The starting design was a 113-residue nanobody modelled against a bacterial antitoxin. All structures and changes in binding described here were computed, and none was measured.

Target: MRINWQNYISIDPEIHHGEPCISGTRIPVSMIVGSVADGMSFDEIIDSYPQLKKESVQAALAYAADVVRHDVFLPLAG

Starting nanobody: QVQLVESGGGLVQPGRSLRLSCAASGYTIRNRFMAWYRQAPGKQRELVASILNPSNKGYADSVKGRFTISRDNGKNTVYLQMNSLKPEDTAVYYCNVIGTEYWGQGTQVTVSS

Predicted starting complex, target first:
Amino acid sequence: MRINWQNYISIDPEIHHGEPCISGTRIPVSMIVGSVADGMSFDEIIDSYPQLKKESVQAALAYAADVVRHDVFLPLAG
Amino acid sequence: QVQLVESGGGLVQPGRSLRLSCAASGYTIRNRFMAWYRQAPGKQRELVASILNPSNKGYADSVKGRFTISRDNGKNTVYLQMNSLKPEDTAVYYCNVIGTEYWGQGTQVTVSS
């Protein structure tokens, strides 16, 4: 069962111009997802960003997956 | 076809209130961050408020305490209650599904004496 990301992600217009972040932090979802894409393990990410828990990393990935599933892909067609 | 339609804008005097609505069709907004942005002439579009649920909302400092974002998932609609309006709030207000390119056409709010 996928973690419920809604409890971990927030948007504050004053933090990173409204980028989705882990709640209570200034750590953007995009940074976490990018770290995974760069080959970092969850443990390495948490070591680098001590405010994060394993659940935070899972939530960032779950949110990103949800966004991708529900977005209409327009970039190639226009 | 995804469509967002903003309404409720108008010309009002400073200190008055307006309530904006954004009705979505072709897209279910439940469980998605929804946003209101605004764009004044000659300025960049700025995020005004965001909502996931009643316990997960965010506001720009310039509107905190005056504006309230809310949603009705059953009506697939997002609202912006704008109280104590100032001339600086004059802008076109846009609704957006955050993380997507789904935008409304906007509704004009003008606050003037």

Numbering runs sequentially along each chain, with no antibody scheme. The nanobody's Phe33, in CDR1, lay against the target's Trp5, Ile9, Ser10, Ile11 and Tyr63, while nearby Asn31 hydrogen-bonded to the target's Gln6. From CDR2, Ser50 and Asn56 hydrogen-bonded to the target's loop backbone at Ile11 and Ile9, and Leu52 rested on its helical Trp5 and Gln6. Ile98 in CDR3 also met the target's Ile11. Framework residues Leu47 and Asp61 reached the target's Pro13 and Glu14, respectively.

## Mutant 1: positions 98 and 99

Leucine in place of both Ile98 and Gly99, in CDR3, gave a weaker predicted binder than the starting design. Leu98 still lay against the target's Ile11. Gly99 had grazed the target's Val67 and Asp71, and Leu99 only brushed Pro20, Tyr63, Val72 and Leu74, so the added bulk apparently found no snug fit. A new contact between the nanobody's Arg32 and the target's His70 did not compensate, and the starting design remained the current lead.

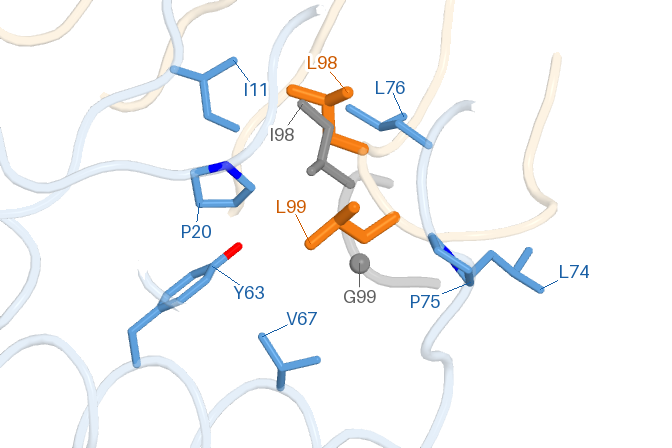
Leucines in place of Ile98 and Gly99 near the target's Ile11, Pro20 and Tyr63, with old side chains gray, new ones orange and target residues blue. Dashes in these pictures mark polar contacts in a single prediction; the text follows the consensus of the predictions, so the two can differ.

## Mutant 2: positions 50 and 99

With glutamate in place of Ser50 and aspartate in place of Gly99, affinity was estimated to be far below the current lead's. No reliable binding arrangement emerged, so the new contacts are unknown. Ser50 had fitted against the target's Ile11, and acids beside that residue and Val67 may have been costly to shield from water.

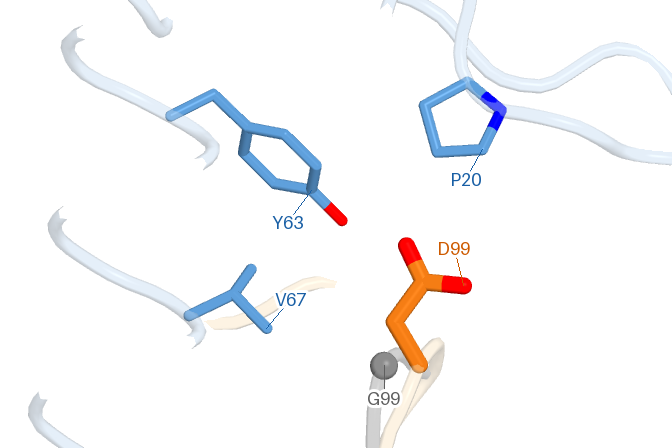
Aspartate in place of Gly99, overlaid on the earlier pose near the target's Pro20, Tyr63 and Val67.

## Mutant 3: positions 27 and 102

Valine in place of Tyr27 and tryptophan in place of Tyr102 left predicted binding about unchanged. Val27, in CDR1, gave up a faint contact with the target's His70. In CDR3, Trp102 settled on the target's Val72, where tyrosine had only skimmed Asp71. The effects may have cancelled or both been small, and neither replacement was kept.

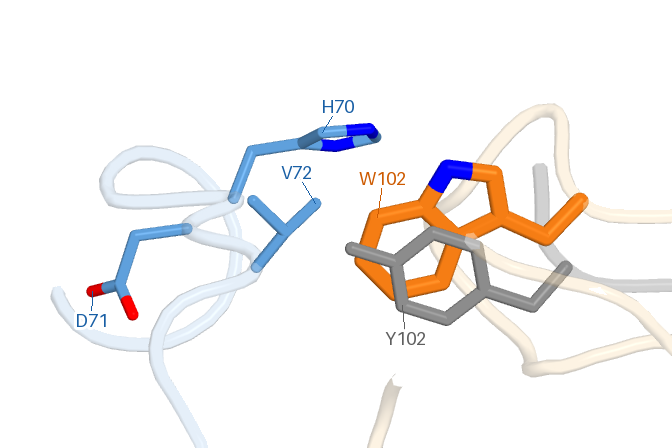
Tryptophan in place of Tyr102 beside the target's His70, Asp71 and Val72.

## Mutant 4: positions 33 and 102

This mutant carried tryptophan in place of Phe33 and proline in place of Tyr102. It was predicted to be much the weaker binder, and could not be placed with confidence. Tryptophan may have been too large for the phenylalanine's site between the target's Trp5, Ile11 and Tyr63, though proline could also have distorted CDR3.

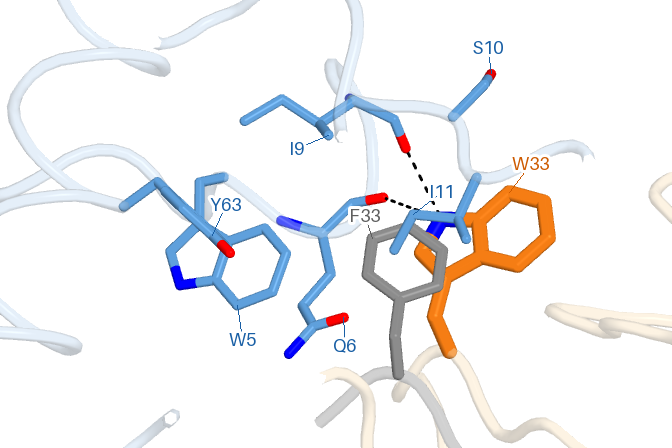
Tryptophan in place of Phe33 among the target's Trp5, Ile11 and Tyr63.

## Mutant 5: positions 33 and 102

Proline in place of Phe33, with phenylalanine in place of Tyr102, lowered the estimated affinity. Of the old ring's target partners, Pro33 retained only Trp5, and Phe102 made no lasting contact. The nanobody's Leu52 lost the target's Gln6, and Asn31 now bonded to Gln6 through backbone. Its Arg32 gained a salt bridge to the target's Asp66 and contact with His70, which apparently could not make up for the lost packing.

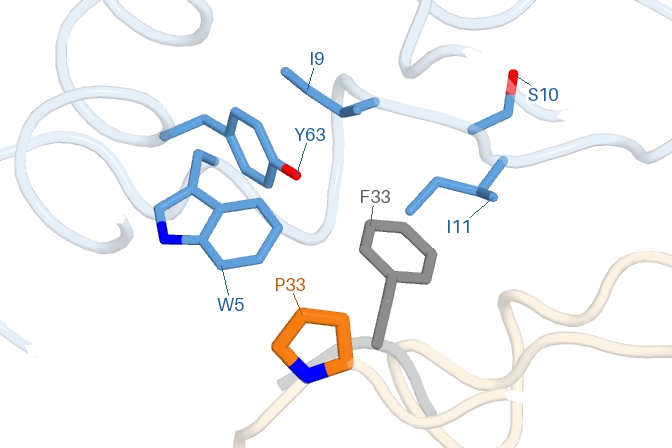
Proline in place of Phe33 near the target's Trp5, Ile9, Ile11 and Tyr63.

## Mutant 6: positions 50 and 58

With lysine in place of Ser50 and threonine in place of Gly58, the mutant showed far poorer predicted binding and no dependable pose. Both CDR2 positions had faced the target's Ile11, with Gly58 just grazing it and Pro13. A long, charged lysine probably suited serine's close backbone contact badly, and threonine may have added crowding.

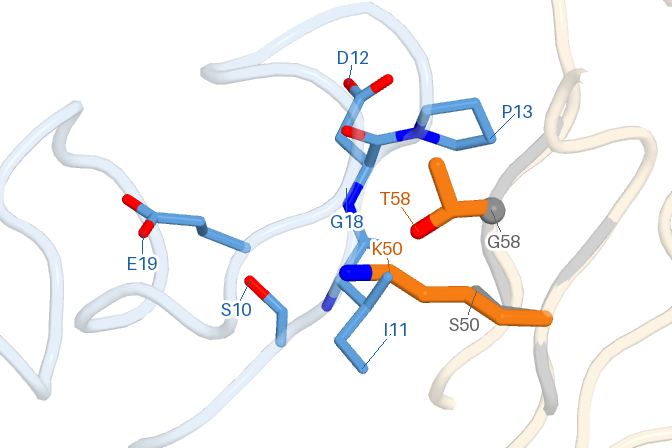
Lysine in place of Ser50 and threonine in place of Gly58, overlaid on the earlier pose by the target's Ile11, Asp12 and Pro13.

## Mutant 7: positions 33 and 101

Valine in place of Phe33 and isoleucine in place of Glu101 made a much weaker predicted binder, whose position on the target was uncertain. Glu101 in CDR3 had scarcely reached the target's Leu74, so suspicion falls more on valine, which is too short to cover the same surface as phenylalanine.

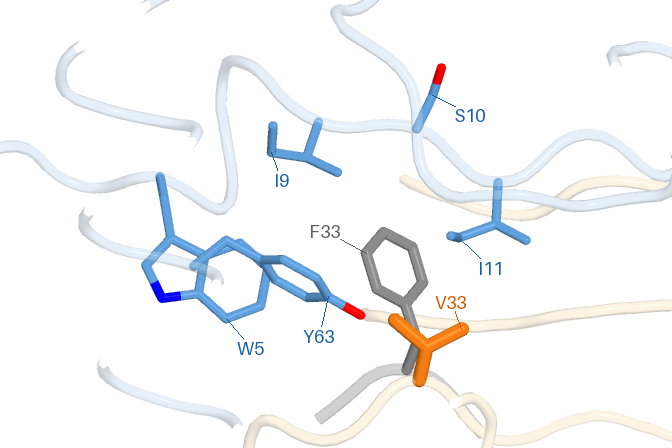
Valine in place of Phe33 among the target's Trp5, Ile11 and Tyr63.

## Mutant 8: positions 50 and 99

With threonine in place of Ser50 and asparagine in place of Gly99, affinity was estimated to be higher than the current lead's. Thr50 preserved serine's packing and backbone hydrogen bond at the target's Ile11. Asn99 went beyond glycine's glancing contacts, hydrogen-bonding to the target's Tyr63 and resting on Val67. A neutral amide plausibly suited this partly polar spot, though the methyl added by threonine may also have helped. Both replacements entered the current lead.

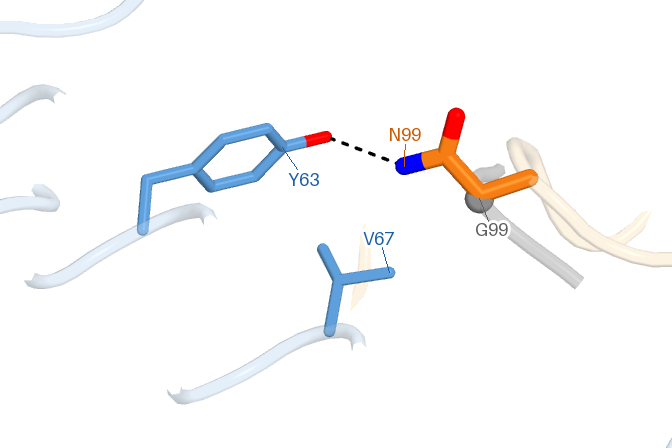
Asparagine in place of Gly99 beside the target's Tyr63 and Val67.

## Mutant 9: positions 33 and 102

Tyrosine in place of Phe33 and threonine in place of Tyr102 gave poorer predicted binding. Tyr33 gained hydrogen bonds to the target's backbone at Ile9 and Ile11, but no longer packed against Ile9 or Tyr63. Thr102 lost the contact that tyrosine made with the target's Phe73 in the current lead. The extra hydrogen bonds apparently did not repay these losses.

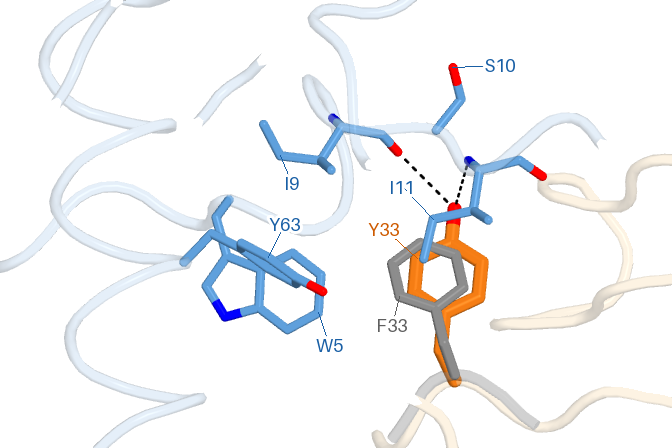
Tyrosine in place of Phe33 near the target's Ile9, Ile11 and Tyr63.

## Mutant 10: positions 52 and 99

Aspartate in place of Leu52 and leucine in place of Asn99 produced a far weaker predicted binder with no trustworthy pose. Aspartate put a charge where leucine had covered the target's Trp5 and Gln6, and Leu99 could not supply asparagine's hydrogen bond to the target's Tyr63. Either could explain the drop.

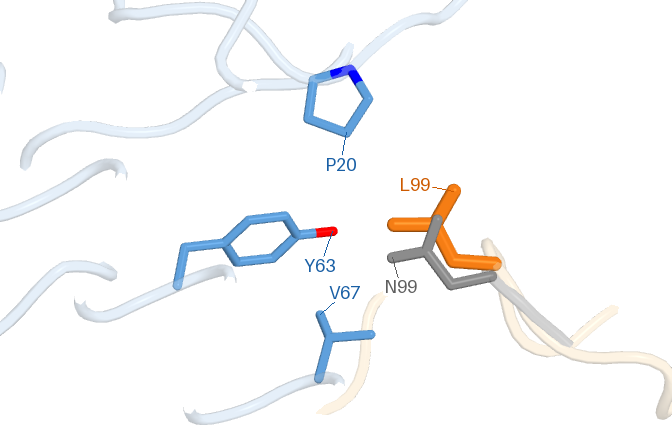
Leucine in place of Asn99, overlaid on the earlier pose near the target's Pro20, Tyr63 and Val67.

## Mutant 11: positions 50 and 56

With aspartate in place of Thr50 and glycine in place of Asn56, estimated affinity fell far below the current lead's, and the complex was unresolved. Both original residues had hydrogen-bonded to the target's loop backbone, and Asn56 also lay on its Ser10. Glycine has no side chain for that job, while aspartate, unlike threonine, normally cannot donate a side-chain hydrogen bond.

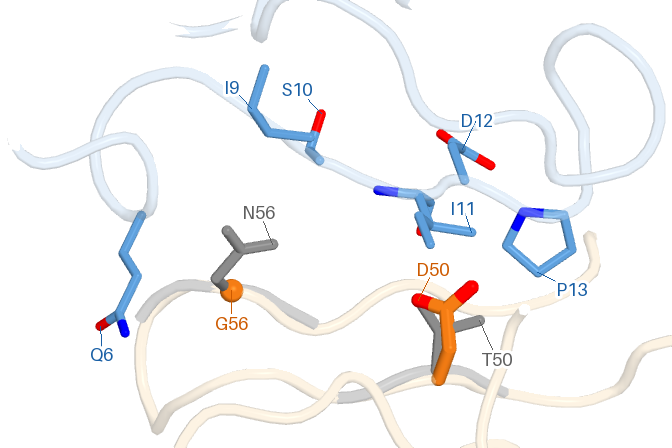
Aspartate in place of Thr50 and glycine in place of Asn56, overlaid on the earlier pose along the target's Ile9, Ser10 and Ile11.

## Mutant 12: positions 30 and 98

The mutant with serine in place of Arg30 and valine in place of Ile98 showed better predicted binding. Position 30, in CDR1, had no lasting target contact before or after, and Val98 met the target's Ile11 as isoleucine had. The nanobody's Arg32 gained packing against the target's Val67, so a small adjustment in fit is possible, but the contacts do not reveal which replacement helped. Both were carried forward.

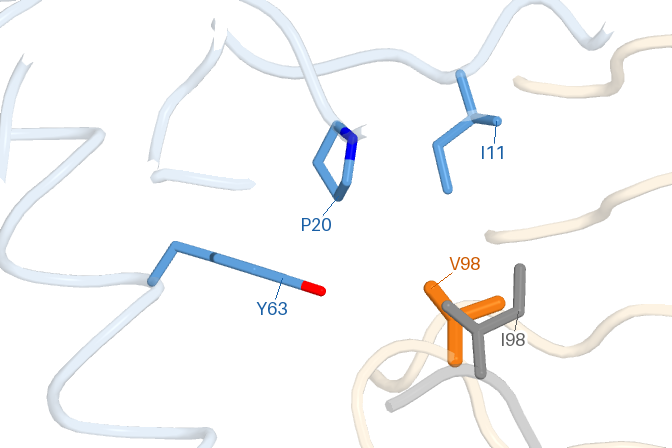
Valine in place of Ile98 near the target's Ile11, Pro20 and Tyr63.

## Mutant 13: positions 32 and 100

Histidine in place of Arg32 and isoleucine in place of Thr100 yielded a weaker predicted binder. In the current lead, Arg32 lay along the target's Val67 and formed a salt bridge with Asp71. The shorter, mostly uncharged histidine rested on the target's His70 instead, which probably explains some of the loss. Ile100 in CDR3 also only brushed the target's Asp71, where threonine had packed.

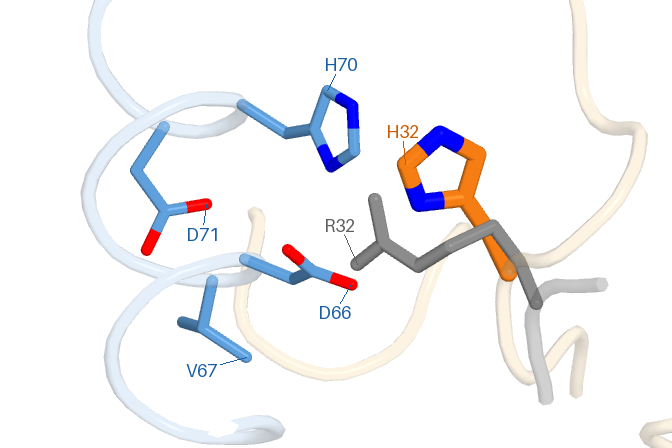
Histidine in place of Arg32 near the target's Val67, His70 and Asp71.

## Mutant 14: positions 56 and 58

With histidine in place of Asn56 and valine in place of Gly58, estimated affinity was much lower, and no convincing pose was found. Histidine may not have reproduced asparagine's hydrogen bond to the target's Ile9 backbone, and valine may have crowded the target's Ile11 and Pro13.

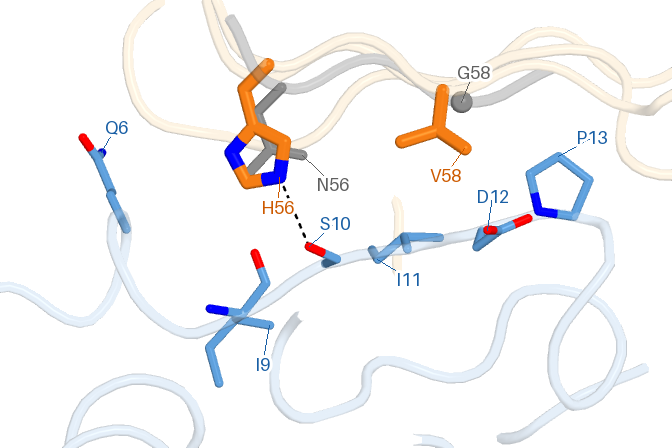
Histidine in place of Asn56 and valine in place of Gly58 along the target's loop from Ile9 to Pro13.

## Mutant 15: positions 33 and 99

Tyrosine in place of Phe33 and leucine in place of Asn99 led to far poorer predicted binding, with the placement in doubt. Both original residues had contacted the target's Tyr63, so the pair may have loosened the hold on it from two sides. Each replacement had already appeared in weaker predicted binders, though never alone.

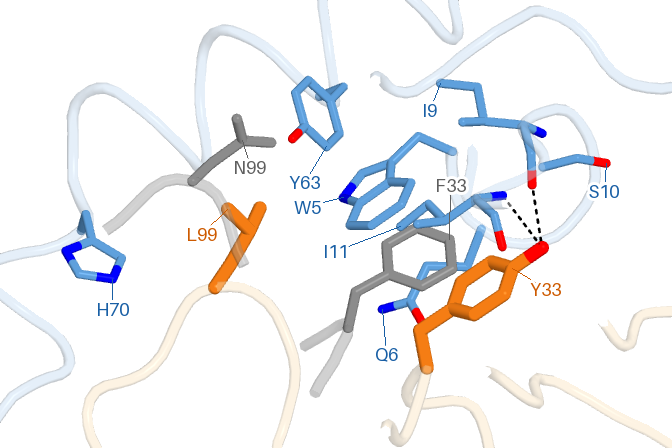
Tyrosine in place of Phe33 and leucine in place of Asn99 near the target's Trp5, Ile11 and Tyr63.

## Mutant 16: positions 59 and 100

Phenylalanine in place of Tyr59 and serine in place of Thr100 made a stronger predicted binder than the current lead. Phe59, in CDR2, grazed the target's Asp12 as well as the Pro13 that tyrosine had brushed. Ser100 touched the target's Asp71 more lightly than threonine had. These contacts do not account for the gain, but both replacements were kept.

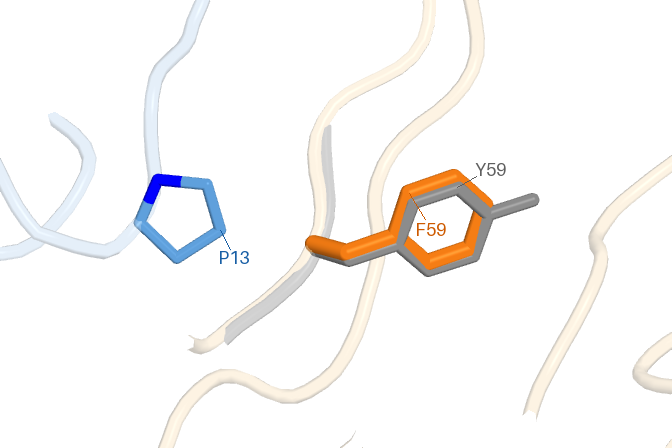
Phenylalanine in place of Tyr59 beside the target's Pro13.

## Mutant 17: positions 32 and 102

With leucine in place of Arg32 and histidine in place of Tyr102, affinity was estimated to be far below the current lead's. Leu32 traded arginine's hold on the target's Val67 and Asp71 for contact with His70. His102 lost tyrosine's packing and backbone hydrogen bond at the target's Val72, and the nanobody's Asn99 stopped packing against the target's Tyr63. Thr50 regained a hydrogen bond to the target's Ile11 backbone, apparently too little to offset all this.

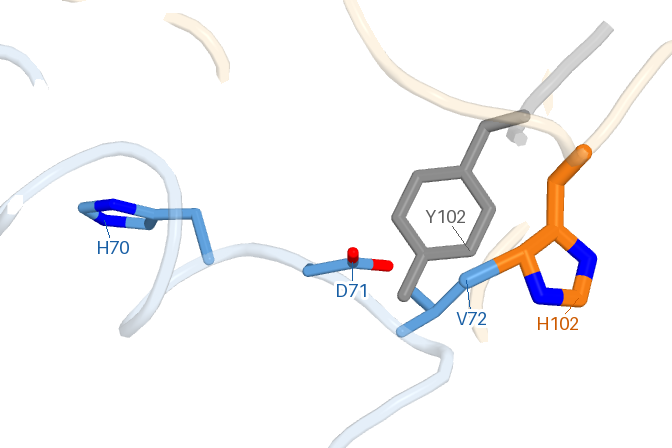
Histidine in place of Tyr102 near the target's His70, Asp71 and Val72.

## The resulting design

Mutant 16 was the best overall, with a confidently modelled interface and far better predicted binding than the start. It carried Ser30, Thr50, Phe59, Val98, Asn99 and Ser100.

Final nanobody: QVQLVESGGGLVQPGRSLRLSCAASGYTISNRFMAWYRQAPGKQRELVATILNPSNKGFADSVKGRFTISRDNGKNTVYLQMNSLKPEDTAVYYCNVVNSEYWGQGTQVTVSS

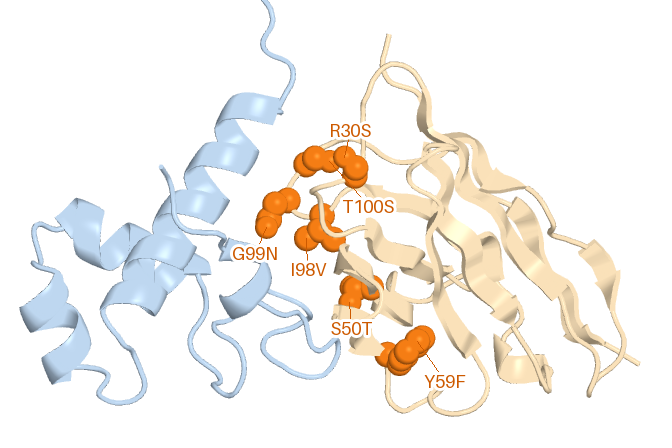
The final complex, with the target pale blue, the nanobody pale orange and side chains that differ from the start as orange spheres.

Replacements always came in pairs, so individual preferences are inferences. The predictions favored phenylalanine at nanobody position 33, spanning the target's Trp5, Ile11 and Tyr63, with nonpolar support from Leu52 and Val98. Along the target's loop from Ile9 to Pro13, they favored a small, neutral threonine at 50, asparagine at 56 to bond to the backbone, and glycine at 58. Further along the target, they favored a neutral hydrogen-bonding Asn99 for Tyr63, a long, positive Arg32 for Val67 and Asp71, and a large aromatic at 102 near Val72.

The predictions argued against any tested substitute for Phe33, charge at 50 or 52, leucine or aspartate at 99, bulk at 58, and giving up Asn56 or Arg32.